Student: The target is a type II toxin-antitoxin system RelE family toxin from Rhodoluna limnophila, possibly just one domain: MPQYTVEYRASAQRALLTELPLKIALAAEAFINGPLRENPQRVGKKLGKEFSRLWSARLATYRIIYEIREEQIVIVVVDVRHRAHVYAARRITG

The starting nanobody, numbered sequentially along the chain, is: QVQLQESGGGLVQPGGSLRLSCAASGTGSLSPTVGWYRQAPGKERELVASILNGRSIYYAESVEGRFTISRDNVKNTLYLQMNSLKPEDTAMYYCRDLESDSWGQGTQVTVSS

Modelled complex:
Amino acid sequence: MPQYTVEYRASAQRALLTELPLKIALAAEAFINGPLRENPQRVGKKLGKEFSRLWSARLATYRIIYEIREEQIVIVVVDVRHRAHVYAARRITG
Amino acid sequence: QVQLQESGGGLVQPGGSLRLSCAASGTGSLSPTVGWYRQAPGKERELVASILNGRSIYYAESVEGRFTISRDNVKNTLYLQMNSLKPEDTAMYYCRDLESDSWGQGTQVTVSS
């Protein structure tokens, strides 16, 4: 099986480094670089509506939002946010 | 009880290079989660580069490709190699241990011809 490389969008970096409680940020980083990287399709579900190319994986009351780029074998982590705000987001680019 | 001290700042011409150091002292060690911040006059302090969990490295878009964060766990020191410096990089630079929320006192970097 291919081994995915993990990349972070600015919004995900901001969440992990400034917005989330530190313990949640550290747990998210570990989950992203472990279970998520190993099998991104198993650990998450596709988002619907206008975000149909994005995936969501659970971490406690938070959700990790990501895109799987199969051609580059890359997982792009777009954001980490509380589950109540998964669909409330602004437009996500890149 | 970690205490942080930055060094290596100074005056440099555009295009030049500097290497900042952040030595940790006292009875503590740098945690796996550390970073460099900067604050230009009249601006808010901003994250420049960080290492999360000793593993995931972040760079602000404005410095990516020019700056390199690294650490030496034996010397208990965090580094920021700054290449291709621009006038907009002029700021007070601070190191931070995010897990202990400890800050250094800062070192000034001035890029001017």

All structures and binding outcomes here are computed predictions, not assay measurements.

How does the first candidate fare, with Y to P at binder position 59?

Tutor: It comes out behind in the prediction. Y59, in CDR2, only grazes target Q13, yet the proline version has no reliable pose. Proline may distort the backbone here.

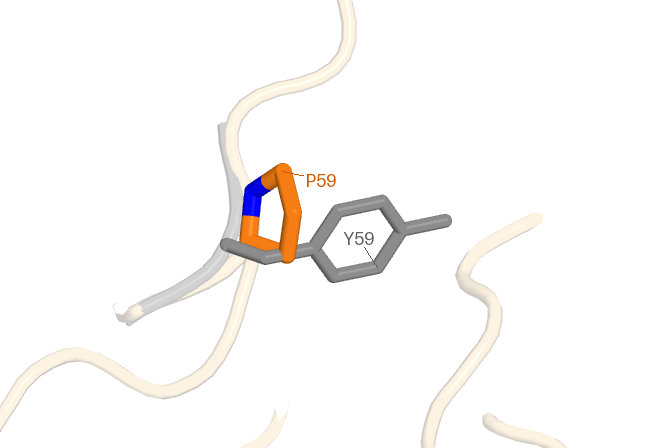
Y to P at position 59, overlaid on the earlier pose, with the old side chain gray, the new one orange and no target residue (otherwise blue) close enough to draw. These views use one predicted model apiece and draw its polar contacts as dashes; the text follows the consensus of the predictions, so the two can differ.

Student: What about N to D at position 53?

Tutor: That is predicted to be harmful. N53, in CDR2, packs against target L26 and E29 and hydrogen-bonds to E29 and the L26 backbone. With aspartate, placement becomes uncertain, plausibly because a hydrogen-bond donor gives way to a negative charge beside E29.

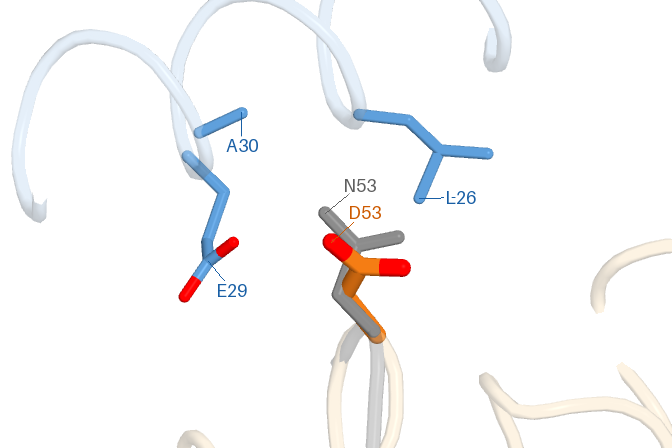
N to D at position 53, overlaid on the earlier pose, with target L26, E29 and A30.

Student: And L to M at position 98?

Tutor: The modelled interaction gets stronger, making this the best design so far. Both side chains at this CDR3 position merely brush target L22, so the contacts don't explain the gain.

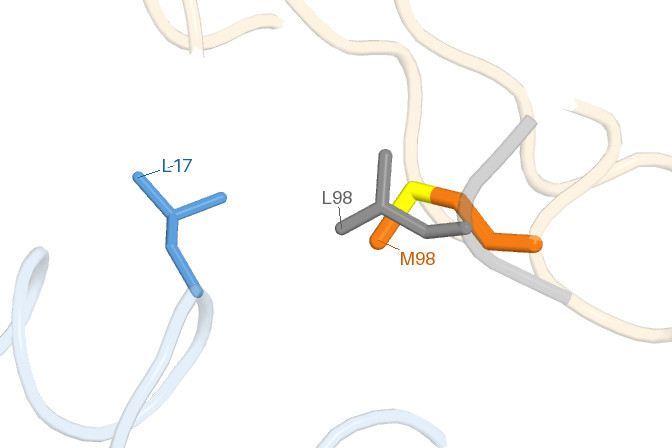
L to M at position 98, with target L17.

Student: What does L to F at position 52 do?

Tutor: It is expected to reduce affinity. L52, in CDR2, rests against target L26, while the phenylalanine candidate finds no dependable pose. The larger ring may fit poorly in these surroundings.

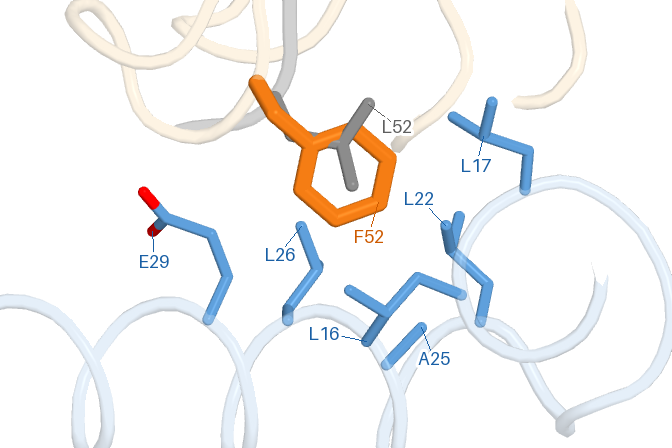
L to F at position 52, with target residues including L17, L26 and E29.

Student: How about S to G at position 50?

Tutor: The modelled interaction gets weaker. S50, in CDR2, has only slight contact with target L17, but glycine leaves the complex uncertain. Extra backbone flexibility could be responsible.

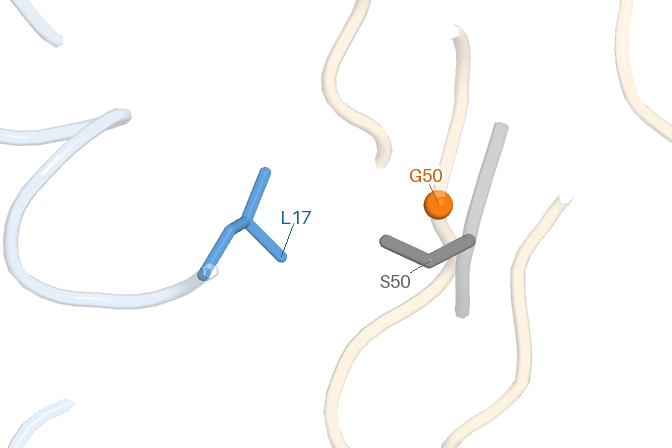
S to G at position 50, with target L17.

Student: And S to A at position 56?

Tutor: This mutation is predicted to be very harmful. S56, in CDR2, sits against target E29 and hydrogen-bonds to both E29 and N33. Alanine lacks the hydroxyl and yields no convincing pose, suggesting that those bonds anchor the loop.

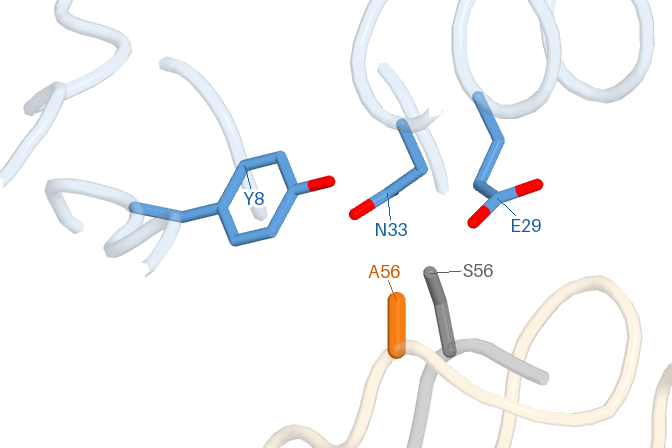
S to A at position 56, with target Y8, E29 and N33.

Student: What happens with L to F at position 52, Y to F at position 58 and E to R at position 99 together?

Tutor: This candidate comes out far ahead in the prediction and becomes the best design so far. F52 covers target A25 and E29 as well as L26. In CDR2, Y58 packs on target Q13 and L17, and F58 adds Y8, L16 and E29, perhaps settling closer without the hydroxyl. In CDR3, E99 lies against target L26, whereas R99 has no lasting contact.

Elsewhere, binder Y59 gains a backbone hydrogen bond to Q13, M98 packs on L22, and N53 stops packing on L26. No single mutation can take the credit, and F52 alone is unfavorable in the earlier prediction.

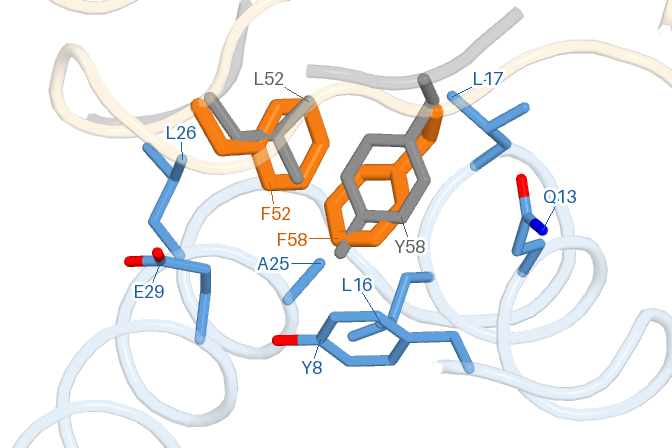
L to F at position 52 and Y to F at position 58, with target residues including Y8, L17, L26 and E29.

Student: What about T to S at position 33, F to I at position 52 and M to L at position 98?

Tutor: Together they are expected to reduce affinity sharply. Binder T33, in CDR1, packs on target L26, F52 on A25, L26 and E29, and M98 on L22. The new candidate cannot be placed reliably. Reduced nonpolar packing may be why, though the three effects cannot be separated.

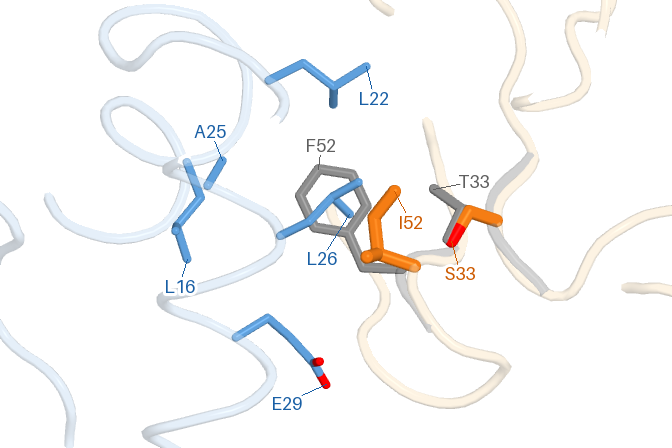
F to I at position 52 and T to S at position 33, overlaid on the earlier pose, with target residues including L22, A25 and L26.

Student: And N to Q at position 53?

Tutor: The modelled interaction gets much weaker. N53 bonds to target E29 and the L26 backbone, while Q53 gives no settled pose. The amide remains, but an extra carbon probably puts it out of register.

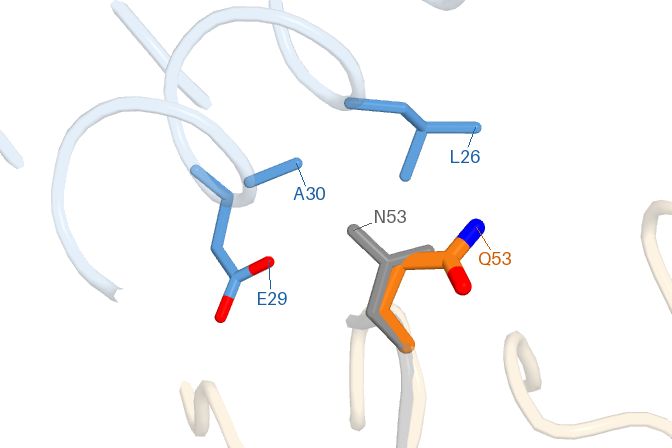
N to Q at position 53, overlaid on the earlier pose, with target L26, E29 and A30.

Student: How does F to Y at position 52 fare?

Tutor: It falls far behind in the prediction. F52 lies against target A25, L26 and E29, and with tyrosine the pose becomes doubtful. The added hydroxyl may be too bulky or polar for this mostly nonpolar patch.

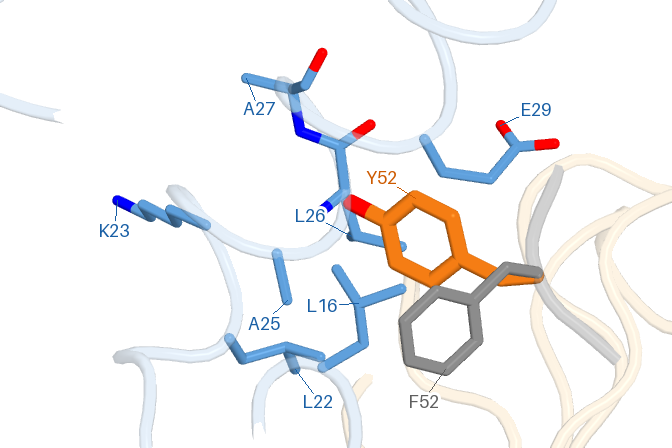
F to Y at position 52, overlaid on the earlier pose, with target residues including A25, L26 and E29.

Student: What about N to E at position 53?

Tutor: That is predicted to be very harmful. In place of N53's bonds to target L26 and E29, there is no trustworthy pose. Glutamate combines aspartate's charge with glutamine's length, so the site seems to need a short, neutral donor.

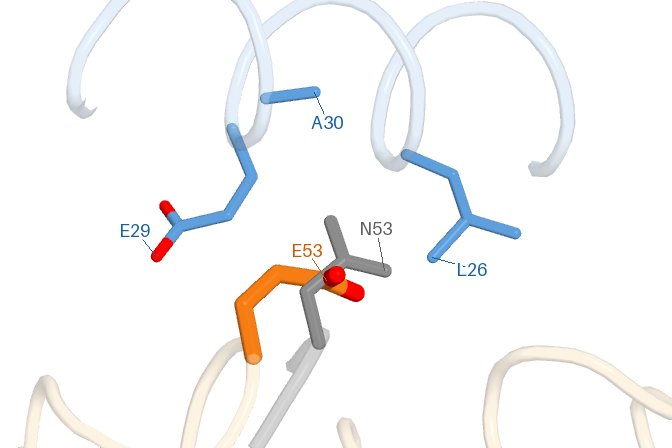
N to E at position 53, with target L26, E29 and A30.

Student: And I to F at position 57?

Tutor: A large drop in affinity is expected. I57, in CDR2, just skims target Q13. F57 makes no persistent contact, and binder Y59 loses its backbone hydrogen bond to Q13, so the ring may disturb the neighboring backbone.

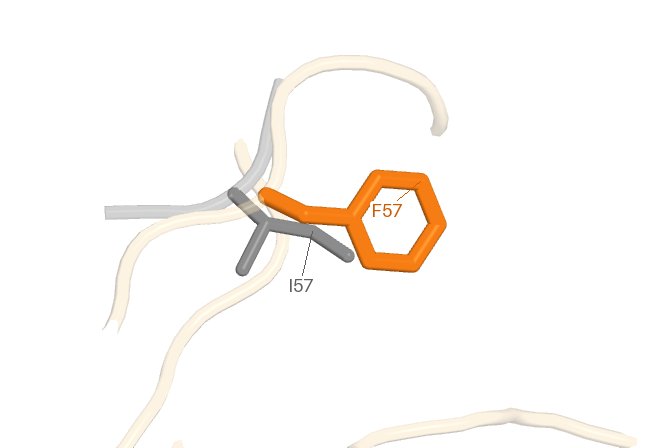
I to F at position 57, with no target residue close enough to draw.

Student: What does R to N at position 55 do?

Tutor: It makes the modelled interaction much weaker. R55, in CDR2, packs against target E29 and N33 and forms a salt bridge with E29. Asparagine gives no reliable pose, probably because it lacks both the reach and the charge.

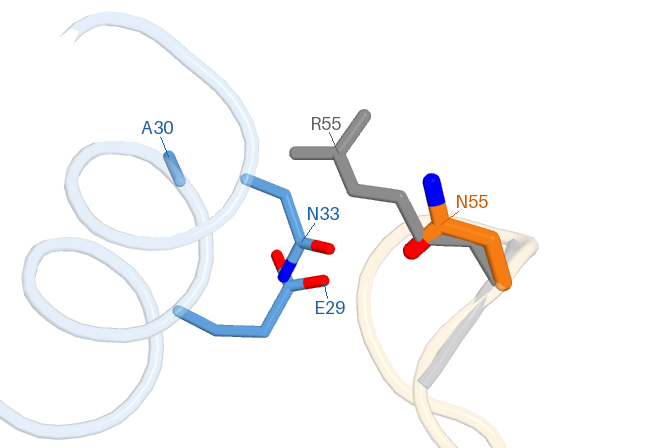
R to N at position 55, overlaid on the earlier pose, with target E29, A30 and N33.

Student: How about F to Q at position 52?

Tutor: This candidate comes out well behind in the prediction. F52's packing on target A25, L26 and E29 gives way to an uncertain complex. As with tyrosine, a polar group seems ill suited here.

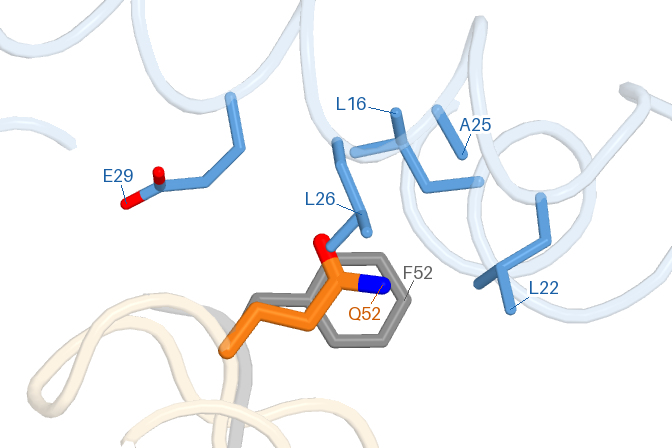
F to Q at position 52, overlaid on the earlier pose, with target residues including A25, L26 and E29.

Student: And P to N at position 32?

Tutor: It is predicted to be helpful and joins the best design so far. Neither residue at this CDR1 position touches the target consistently, so the contacts offer no explanation.

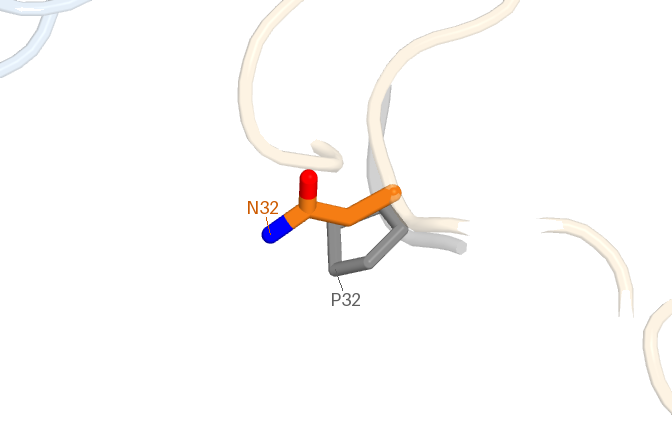
P to N at position 32, with no target residue close enough to draw.

Student: What about F to L at position 52?

Tutor: That is expected to enhance affinity, so it is kept. In the current model F52 contacts target L16, A25, L26 and E29, while L52 packs on L17 and L26. Binder N53 regains its packing on L26. Meanwhile, binder F58 loses target L16, Y59 its backbone bond to Q13, and E61 a salt bridge with R14.

Leucine may simply fit better between the target's leucines. Its advantage also suggests that the earlier triple mutation owes its gain to F58, R99 or both.

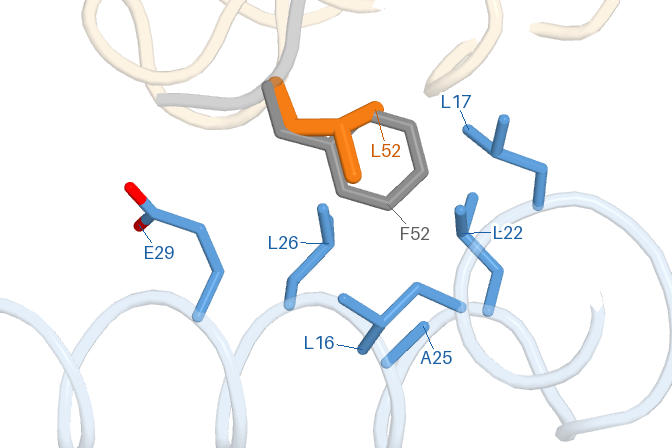
F to L at position 52, with target residues including L16, L17, L26 and E29.

Student: Which design is best overall?

Tutor: The one just described, which comes out far ahead of the start in the prediction, with a confidently modelled interface. It carries P to N at position 32, Y to F at position 58, L to M at position 98 and E to R at position 99: QVQLQESGGGLVQPGGSLRLSCAASGTGSLSNTVGWYRQAPGKERELVASILNGRSIFYAESVEGRFTISRDNVKNTLYLQMNSLKPEDTAMYYCRDMRSDSWGQGTQVTVSS

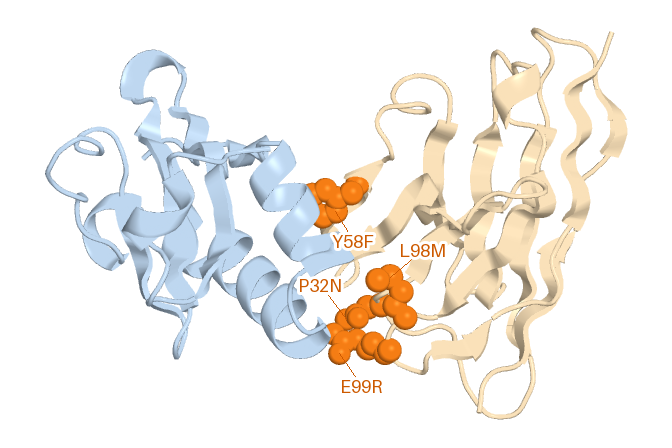
The whole final complex, with the target pale blue, the binder pale orange and side chains that differ from the start as orange spheres.

Student: So what does this target want from a binder?

Tutor: The predictions favor a CDR2-led grip on a mostly helical surface. Nonpolar packing comes from binder L52 on target L17 and L26, and F58 on Y8, Q13 and L17, supported by T33 on L26 and framework L47 on L17. Around target E29, they favor three polar binder residues: N53's short amide, which also bonds to the L26 backbone, R55's long, positive side chain, and S56's hydroxyl, which also bonds to target N33. Binder N32 and M98 are preferred for unclear reasons, while R99 is never assessed alone.

The predictions argue against acidic or longer residues at binder position 53, polar ones at 52, and losing the charge at 55 or the hydroxyl at 56. They also disfavor glycine at 50, phenylalanine at 57 and proline at 59, although those positions have little direct contact.